Redesigning a minibinder for a twin-arginine translocation pathway signal protein, step by step

The target is a twin-arginine translocation pathway signal protein from unclassified Roseateles, and the sequence used may be one domain of it.

Target sequence: MQRRTLMKLGLGSGLLLALAGLGLRGVEPGLQTPADGPVRQSPRSRALMGAIALAVLDSAWPADAAQRSHALQAHLDLVDGAIAGFPPAMQAELGQLLTVLSSAAGRRGLAGLASDWSEAEIPAVQAALQSMRDSRLSLREQAYQALRDLHCAVFFSAPQHWSLMGYPGPHSFE

Starting binder, a minibinder of 65 residues: MSLIEELKEIAKENKKWLEGGDEELMEEFEEFKKENGISDDDDEDESIFEFVLFVFLGIHPPNRQ

Here is the predicted structure of the unmutated complex.
């Protein structure tokens, strides 16, 4: 993950730090810390991140539904691994973003998505992401860039996907 | 544009979705109002902005309870 991309998660001064302790009652945190494990995505975050990954990397996923589901779960596990390696401040920033996106107010106001993340069709999620990318609100555009960059960095960090980038490998003779 | 100004724009967008009858958003907003002692007599636009501040920043409005 590029340091510049992680800095974009700082959606204005103090935003993510205000939610780091999650004083919000009844709100599932976007990231959670198991008693005996590293920080990882909450179940609601995995659902929304799965929808985003499918939309961002649309043509890269297997066409077969069972193979795609398996590949997606493996990808989301790698996302957990990446998050576990983030500095605490970056974990807090991402956690706040995921918490907001999991709410109806954030899903509507930040992402512009009408359907719940787990029920949304890929074209609807793609349209929401494009609306964030093209928004004059820097909060929406920065959230888009952070999500896109994270998923792309994680996905293409896996060697089995290097052929999709047109990269033959470090020692290709072909 | 400042973060607060952007959140005001997001509140306007959420108002449009509420007026359009979004059930999940309405349920979250009504729960927020109930927990904070906000009634139908309060300014709706201010209440929606306070709701967005709560969701995005964790800022609680002045409690009337």
């Amino acid at each position: 993950m590029q340091r510049r991309t992680l800095m974009k998660l700082g959606l204005g001064s103090g935003l993510l730090l205000a939610l780091a302790g999650l004083g919000l009652r009844g709100v599932e945190p976007g990231l959670q810390t198991p008693a005996d494990g590293p920080v990882r995505q909450s179940p609601r975050s995995r659902a929304l991140m799965g929808a985003i990954a499918l939309a961002v990397l649309d043509s890269a996923w297997p066409a077969d539904a069972a193979q795609r589901s398996h590949a997606l779960q493996a990808h989301l596990d790698l996302v957990d691994g990446a998050i576990a390696g983030f500095p605490p401040a970056m974990q807090a920033e991402l956690g706040q973003l995921l918490t907001v996106l999991s709410s109806a107010a954030g899903r509507r106001g930040l992402a512009g998505l009408a359907s719940d993340w787990s029920e949304a069709e890929i074209p609807a999620v793609q349209a929401a992401l494009q609306s964030m990318r093209d928004s004059r609100l820097s909060l929406r555009e920065q959230a888009y860039q952070a999500l896109r960059d994270l998923h792309c960095a994680v996905f293409f960090s896996a060697p089995q996907h290097w052929s999709l980038m047109g990269y033959p490998g470090p020692h290709s003779f072909e | 544009m400042s973060l607060i100004e952007e959140l005001k724009e997001i509140a306007k967008e959420n108002k449009k979705w509420l007026e359009g009858g979004d059930e999940e958003l309405m349920e979250e907003f009504e729960e927020f109002k109930k927990e904070n002692g906000i009634s139908d007599d309060d300014d709706e636009d201010e209440s929606i902005f306070e709701f967005v501040l709560f969701v995005f920043l964790g800022i609680h409005p002045p409690n009337r309870q």

Everything said below about structures and outcomes is computed, not measured: a structure prediction model's score of the interface, rather than a laboratory assay, decides whether a variant counts as better or worse.

The first step makes three substitutions in the starting binder: Asn14 to Phe, Asp22 to Trp and Leu57 to Val. The triple variant is expected to be a much weaker binder, so the starting design remains the running best. In that design, the binder's Asn14, on helix 1, hydrogen-bonds to the backbone of the target's Ala105 and packs against that residue. Asp22, in the loop after helix 1, forms a salt bridge with the target's Arg108, and Leu57, on helix 3, packs on the target's Leu15. The model finds no reliable placement for the variant. Trp cannot replace the negative charge of Asp22, which probably hurts, but the three changes cannot be separated.

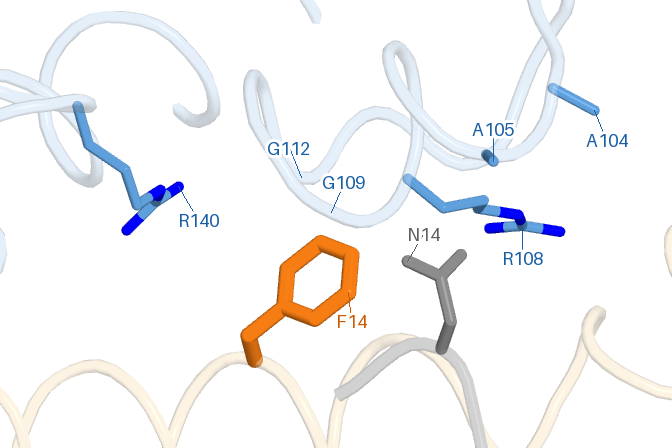
Asn14 to Phe on the binder, with the old side chain in gray, the new one in orange and the target's Ala104, Ala105, Arg108, Gly109, Gly112 and Arg140 in blue; the variant is laid onto the earlier design's pose. Only one of the repeated predictions is pictured each time, with dashes for its possible hydrogen bonds; the text follows the consensus of the predictions, so the two can differ.

Next comes a single substitution, Leu25 to Gly, on the binder's helix 2. It is expected to be a much weaker binder than the running best, which stays in place. Leu25 packs on the target's Ala104 and Ala105, and with Gly the predicted complex loses its definition. Gly has no side chain to fill the space against these two small residues, which is the likely reason. Because nothing else changes, the effect belongs to this position.

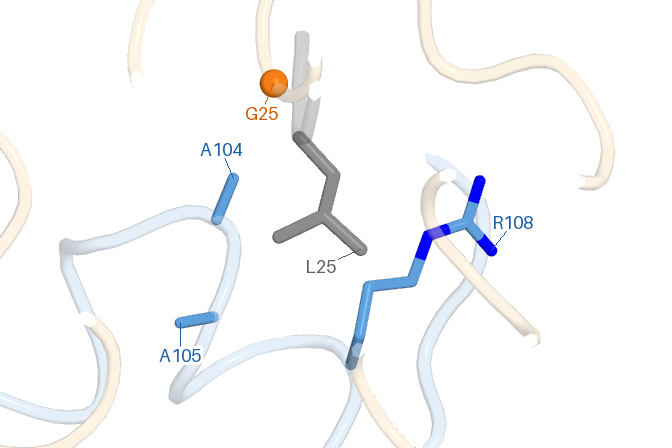
Leu25 to Gly, laid onto the earlier design's pose, with the target's Ala104, Ala105 and Arg108.

The following step combines Asn14 to Phe, Trp17 to Lys and Phe56 to Ile. A much weaker binder is again expected, and the running best is unchanged. Trp17, on helix 1, packs on the target's Arg108 and Ala114. Phe56, on helix 3, packs on the target's Val100, Gly106, Leu110 and Leu139, while its backbone hydrogen-bonds to Gln96. No dependable pose is predicted for the variant. Lys17 would bring a positive charge towards Arg108, a plausible source of repulsion, though any of the three substitutions could be responsible.

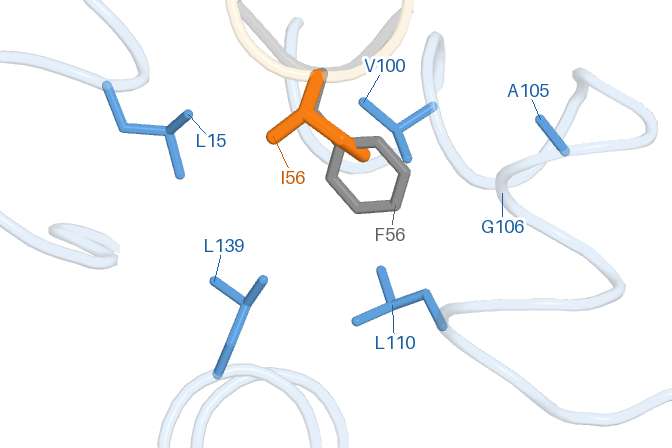
Phe56 to Ile, laid onto the earlier design's pose, with the target's Leu15, Val100, Ala105, Gly106, Leu110 and Leu139.

Glu30 to Gln, on helix 2, is tried alone. The variant is expected to bind about as well as the running best, and it is not carried forward. Neither Glu30 nor Gln30 makes a steady contact with the target. The only recorded difference lies elsewhere, where the binder's Trp17 now also packs on the target's Gly112. Removing a charge that faces no partner would be expected to matter little, and that fits the result.

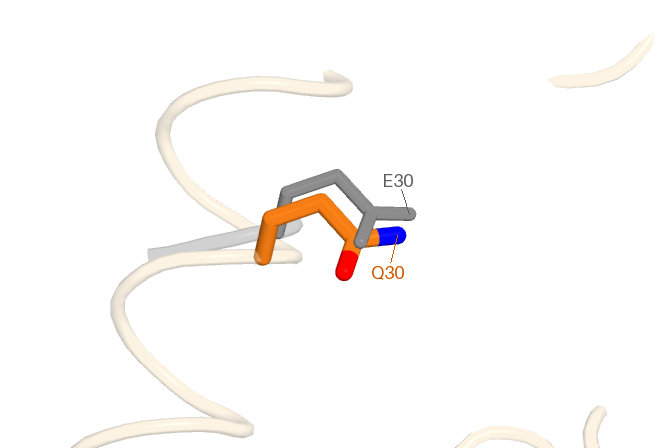
Glu30 to Gln on the binder, with no target residue close enough to be drawn.

Two helix 3 residues change in the next step, Val55 to Leu and Leu57 to Phe. Together they are expected to make a much weaker binder, and the running best stands. Val55 packs on the target's Ala105; Leu55 keeps that contact, adds packing on Val100 and makes a backbone hydrogen bond to Gln96. Leu57 packs on the target's Leu15, whereas Phe57 has only marginal contact with Leu15 and Ala18. The neighboring Phe56 also loses its packing on Gly106. The larger side chains may disturb a close fit along this helix, but the pair does not show which one matters more.

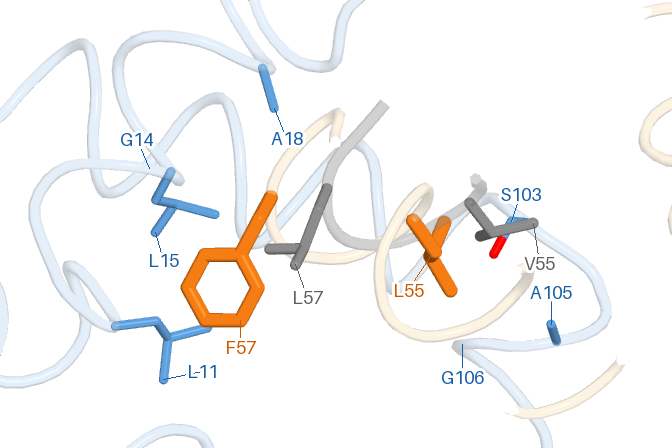
Val55 to Leu and Leu57 to Phe, with the target's Leu11, Gly14, Leu15, Ala18, Ser103, Ala105 and Gly106.

Glu27 to Arg and Glu31 to Arg, both on helix 2, are made together. This pair is expected to be a stronger binder and becomes the new running best. None of the four side chains, old or new, steadily touches the target. The differences appear at neighboring positions: the binder's Glu24 gains a salt bridge with the target's Arg108 and is no longer close to the like-charged Asp116, and Leu25 now packs on Arg108. Glu28, however, loses its packing on Ser103 and its hydrogen bond to the backbone of Ala105. The gain is therefore indirect, the contacts do not fully explain it, and neither Arg can be credited alone.

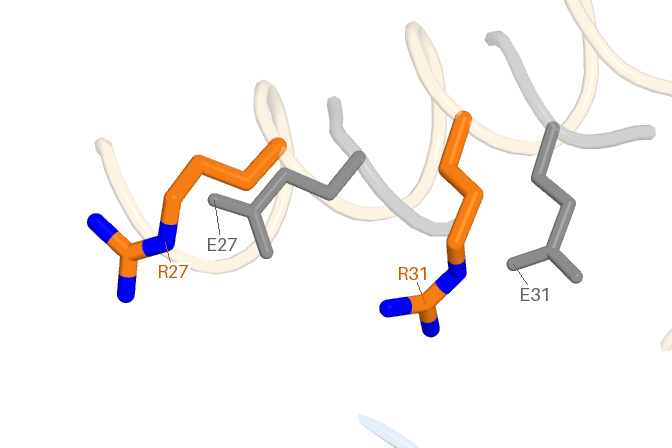
Glu27 to Arg and Glu31 to Arg on the binder, with no target residue close enough to be drawn.

With both Arg residues in place, Ile10 to Thr is the only change in the next step. The variant is expected to be a much weaker binder, and the running best is kept. Ile10 sits on helix 1 and packs on the target's Gly109. Thr is smaller and more polar, so it probably fills this spot less well, and the model no longer gives a trustworthy arrangement of the two chains. As a lone substitution, it ties the loss to position 10.

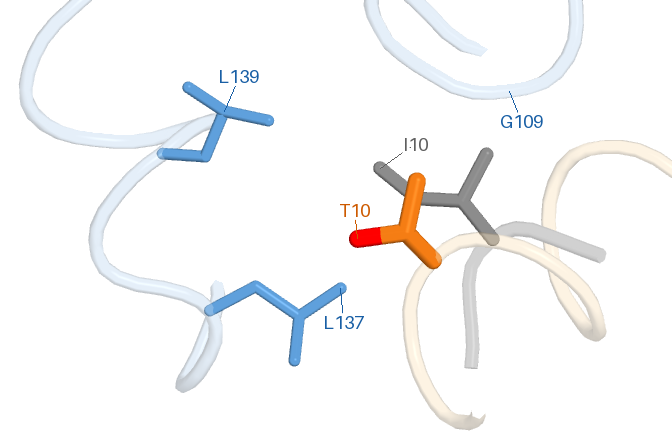
Ile10 to Thr, laid onto the earlier design's pose, with the target's Gly109, Leu137 and Leu139.

Glu24 to Lys is then paired with Phe56 to Ile. The result is expected to be a much weaker binder, so nothing is carried forward. Glu24 had packed on the target's Ala104 and formed salt bridges with Arg107 and Arg108; Lys24 instead pairs with Asp116. Phe56 had packed on Val100, Gly106, Leu110 and Leu139, with backbone hydrogen bonds to the target's Arg25 and Gln96, while Ile56 is left with a faint contact to Val100. Trp17 also loses its packing on Ala114. Ile lacks the aromatic ring of Phe, which may explain the thinner packing, but the charge reversal at position 24 comes with it.

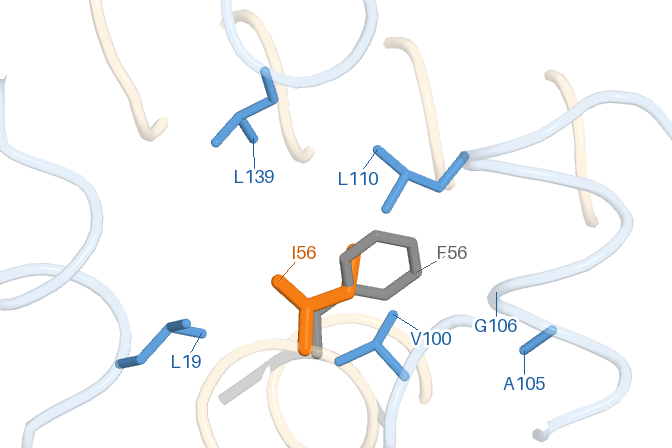
Phe56 to Ile, with the target's Leu19, Val100, Ala105, Gly106, Leu110 and Leu139.

Another step takes Leu3 to Asp, Glu6 to Ala and Ile59 to Val. This variant is expected to be a much weaker binder than the running best, which does not change. Leu3 on helix 1 and Ile59 in the loop after helix 3 have no steady target contact. Glu6, on helix 1, packs on the target's Leu137 and Ser138 and hydrogen-bonds to the Ser138 side chain and to the backbones of Ser138 and Leu139. Ala cannot form those side-chain hydrogen bonds, a likely part of the loss, though the other two changes are not excluded. The predicted pose is not reliable.

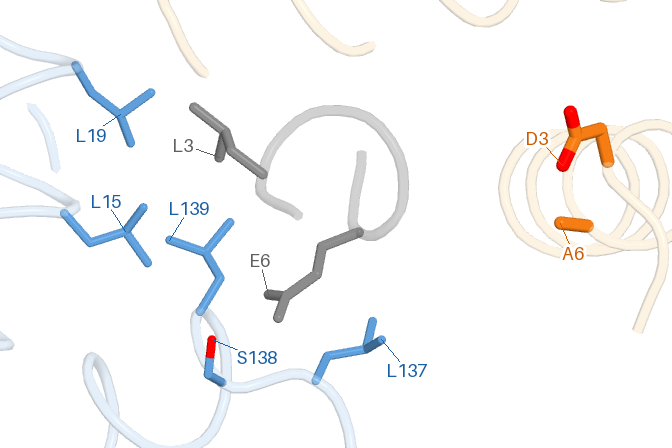
Leu3 to Asp and Glu6 to Ala, laid onto the earlier design's pose, with the target's Leu15, Leu19, Leu137, Ser138 and Leu139.

Glu24 to Ile, Phe54 to Met and Leu57 to Met are made at once. A much weaker binder is expected, and the running best holds. Glu24 carries the salt bridges to the target's Arg107 and Arg108. On helix 3, Phe54 has no steady contact, and Leu57 now only grazes the target's Arg25 and Gln96. The variant's complex is poorly defined. Ile24 has no charge to offer the two Arg residues, which may be the main cost, but the step does not isolate it.

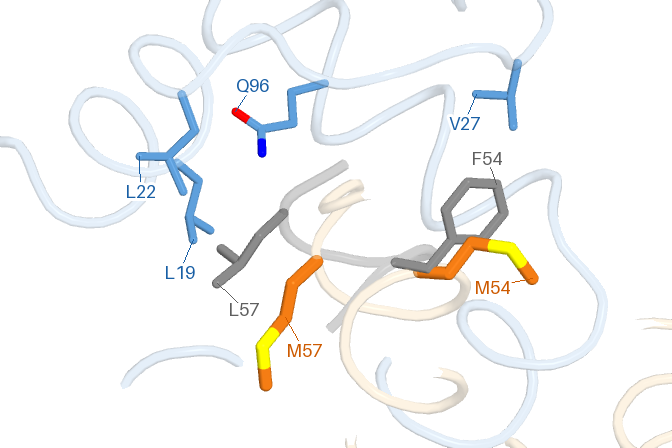
Phe54 to Met and Leu57 to Met, laid onto the earlier design's pose, with the target's Leu19, Leu22, Val27 and Gln96.

Glu6 to Lys goes together with Phe51 to Met. The pair is expected to be a much weaker binder, leaving the running best as it is. Glu6 makes the hydrogen bonds and packing around the target's Leu137, Ser138 and Leu139 already described, and Phe51, on helix 3, packs on Ala105. Lys reverses the charge at position 6, and Met removes an aromatic ring at position 51. Either could contribute. With no firm pose for the variant, the contacts cannot say which does.

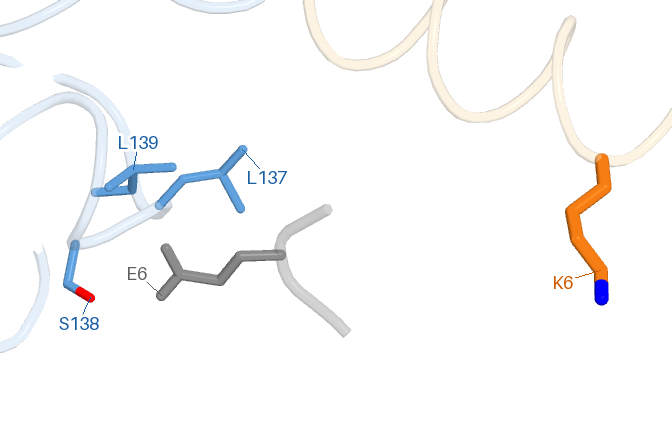
Glu6 to Lys, laid onto the earlier design's pose, with the target's Leu137, Ser138 and Leu139.

The next three substitutions all involve acidic residues: Glu9 to Asp, Glu13 to Lys and Asp22 to Lys. The variant is expected to be a much weaker binder, and the running best remains. Glu9, on helix 1, packs on the target's Leu137. Glu13, on the same helix, comes only marginally near Arg108 and Gly109. Asp22 packs on Arg108 and forms a salt bridge with it. Lys22 would set like charges against each other there, a reasonable suspect, but the three changes are not separated and the model gives no clear complex.

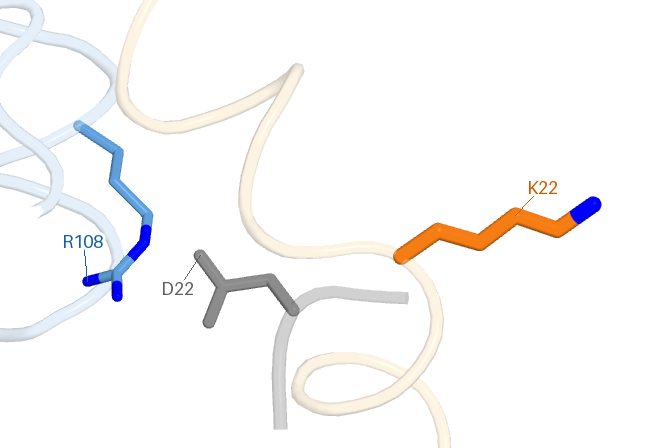
Asp22 to Lys, laid onto the earlier design's pose, with the target's Arg108.

Helix 1 changes at two positions in the following step, Asn14 to Met and Trp17 to Gln. The double variant is expected to be a weaker binder, a plain drop rather than a large one, and it is set aside. Met14 keeps the packing on the target's Ala105 but loses Asn14's hydrogen bond to that residue's backbone. Gln17 still packs on Arg108 but no longer on Ala114. Elsewhere, Ile10 gains packing on Leu137 and Phe56 on Gly109, while Leu25 loses Ala104. Gln is smaller than Trp and not aromatic, which may account for the lost contact; how much each substitution costs remains open.

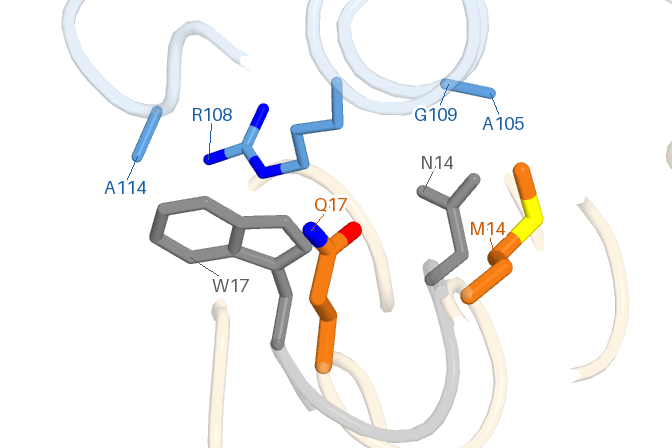
Asn14 to Met and Trp17 to Gln, with the target's Ala105, Arg108, Gly109 and Ala114.

Asp22 to Trp returns, this time with Phe54 to Leu. The pair is expected to be a much weaker binder, and the running best is retained. Asp22 holds its salt bridge and packing with the target's Arg108, while Phe54 makes no steady contact in this design. The variant has no dependable pose. Loss of the negative charge opposite Arg108 is the likelier explanation, although Phe54 to Leu has not been tested alone.

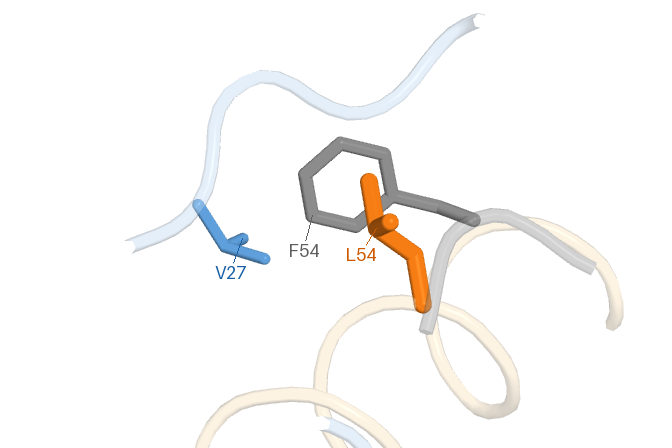
Phe54 to Leu, laid onto the earlier design's pose, with the target's Val27.

Glu28 to Ala, Phe51 to Trp and Phe54 to His come together. They are expected to yield a much weaker binder, so the running best does not move. Glu28, on helix 2, packs on the target's Ala104 and hydrogen-bonds to its backbone. Phe51 packs on Ala105. Ala28 cannot make that side-chain hydrogen bond, which may be part of the problem, but the substitutions at positions 51 and 54 are equally open to blame. The predicted arrangement is again uncertain.

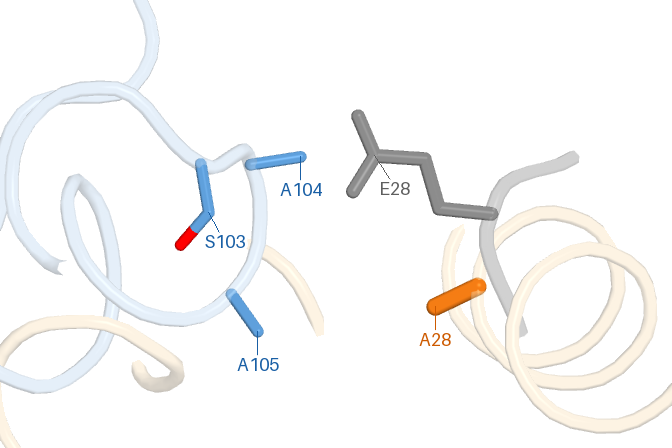
Glu28 to Ala, laid onto the earlier design's pose, with the target's Ser103, Ala104 and Ala105.

Leu25 is now changed to Arg, with no other substitution. The variant is expected to be a much weaker binder than the running best, which is kept. In the running best, Leu25 packs on the target's Ala104, Ala105 and Arg108. Arg would place a positive charge near Arg108 and a polar group among small nonpolar side chains, a likely mismatch. The model cannot place the variant with confidence.

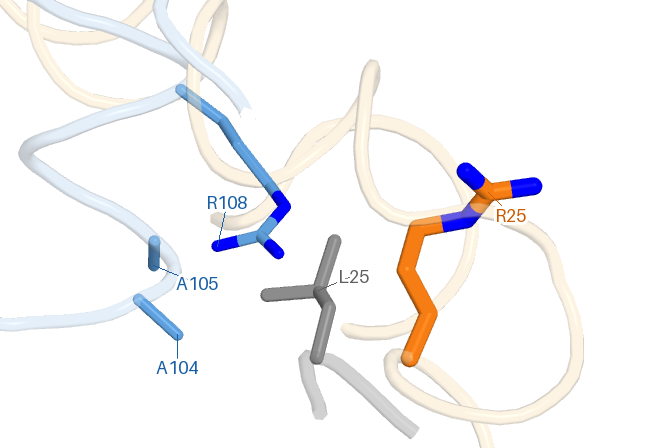
Leu25 to Arg, laid onto the earlier design's pose, with the target's Ala104, Ala105 and Arg108.

Asn14 to Leu is also made alone. It is expected to be a stronger binder and becomes the new running best. The hydrogen bond from Asn14 to the backbone of the target's Ala105 is gone, but Leu14 packs on both Ala105 and Arg108. Glu24 also gains packing on Arg108, and Glu28 gains a hydrogen bond to the backbone of Ala105. A nonpolar side chain of this size probably suits the spot beside Ala105 better than a polar one.

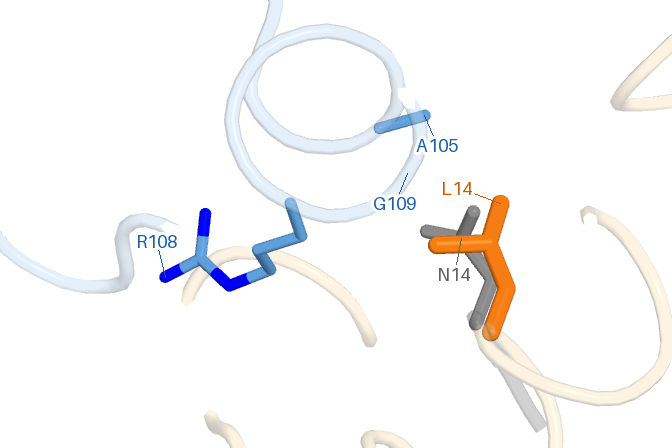
Asn14 to Leu, with the target's Ala105, Arg108 and Gly109.

On helix 2, Arg27 goes back to Glu while Glu30 becomes Gln. The pair is expected to bind about as well as the running best and is not adopted. None of these side chains steadily touches the target, before or after. The one recorded difference is that the binder's Leu3 now packs on the target's Leu139. With Leu14 in place, Arg27 does not appear essential, although a small effect could be masked by the accompanying substitution.

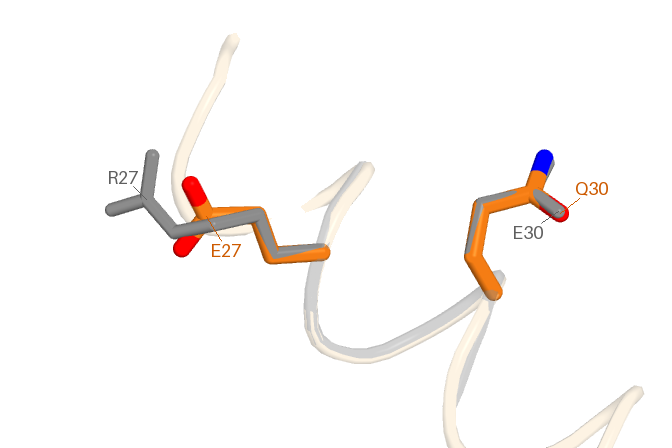
Arg27 to Glu and Glu30 to Gln, with the old binder laid onto the new pose and no target residue close enough to be drawn.

Lys16 to Thr, Ser47 to Val and His60 to Pro are made together, on helix 1, on helix 3 and in the loop after it. The triple variant is expected to be a stronger binder and replaces the running best. None of the three positions has a steady target contact before or after. Elsewhere on helix 1, Leu3 packs on the target's Leu139, Ile10 adds Leu137, and Glu13 forms a salt bridge with Arg140; Glu24 loses its packing on Arg108 but keeps its salt bridge. These gains fit the outcome, but the contacts do not show how the three substitutions bring them about, or which of them matters.

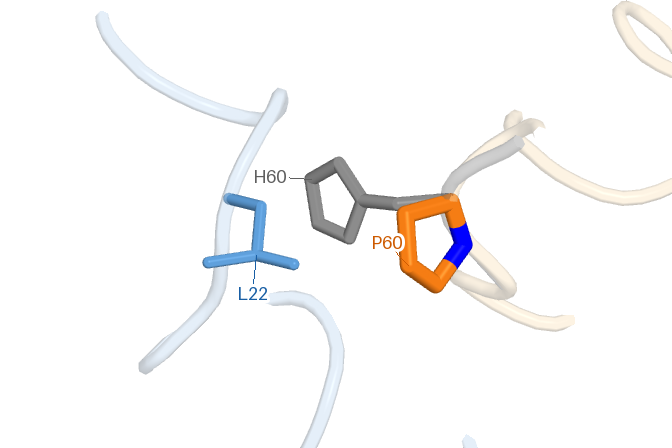
His60 to Pro, with the old binder laid onto the new pose and the target's Leu22.

This last variant is the best design overall. It differs from the starting binder by Asn14 to Leu, Lys16 to Thr, Glu27 to Arg, Glu31 to Arg, Ser47 to Val and His60 to Pro, and it is expected to be a far stronger binder than the start.

Final binder: MSLIEELKEIAKELKTWLEGGDEELMREFERFKKENGISDDDDEDEVIFEFVLFVFLGIPPPNRQ

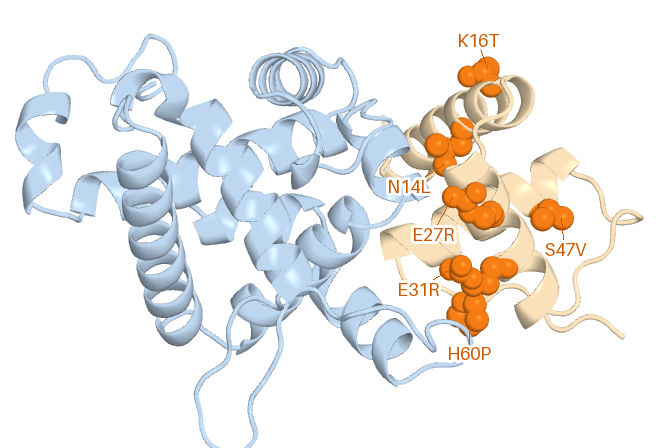
The whole final complex, with the target in pale blue, the binder in pale orange and the side chains that differ from the start as orange spheres.

What, then, does this target want from a binder? The predictions favor nonpolar side chains against the target's small residues around Ala104, Ala105 and Gly109. The clearest case is Leu25, where Gly and Arg, each tried alone, are both expected to cost a great deal. Ile10 is similar, since Thr alone is also expected to be much worse. At position 14, Leu alone is favored over Asn. Phe and Met were tried there only alongside other substitutions, so their poor outcomes do not settle whether they could fit.

The predictions also favor acidic side chains facing the target's Arg107 and Arg108, the role of Asp22 and Glu24. Every variant that removes either charge is expected to be much weaker, though always with other changes present. Glu6, which hydrogen-bonds around Ser138 and Leu139, and Glu28, which does so at Ala104 and Ala105, look worth keeping on the same qualified evidence.

Large aromatic residues appear useful at Trp17, which packs on Arg108, Gly112 and Ala114, and at Phe56, which packs among Val100, Gly106, Gly109, Leu110 and Leu139. Phe51 and Val55, both against Ala105, are also best left alone until single substitutions say otherwise.

Away from the contacts there is more freedom. Glu30 to Gln changes little, and the substitutions at positions 16, 27, 31, 47 and 60 arrive in groups that are expected to help without touching the target. What the predictions advise against is a positive charge facing Arg108, a polar or missing side chain at position 25, and several simultaneous changes among the contact residues, which leave a loss hard to trace.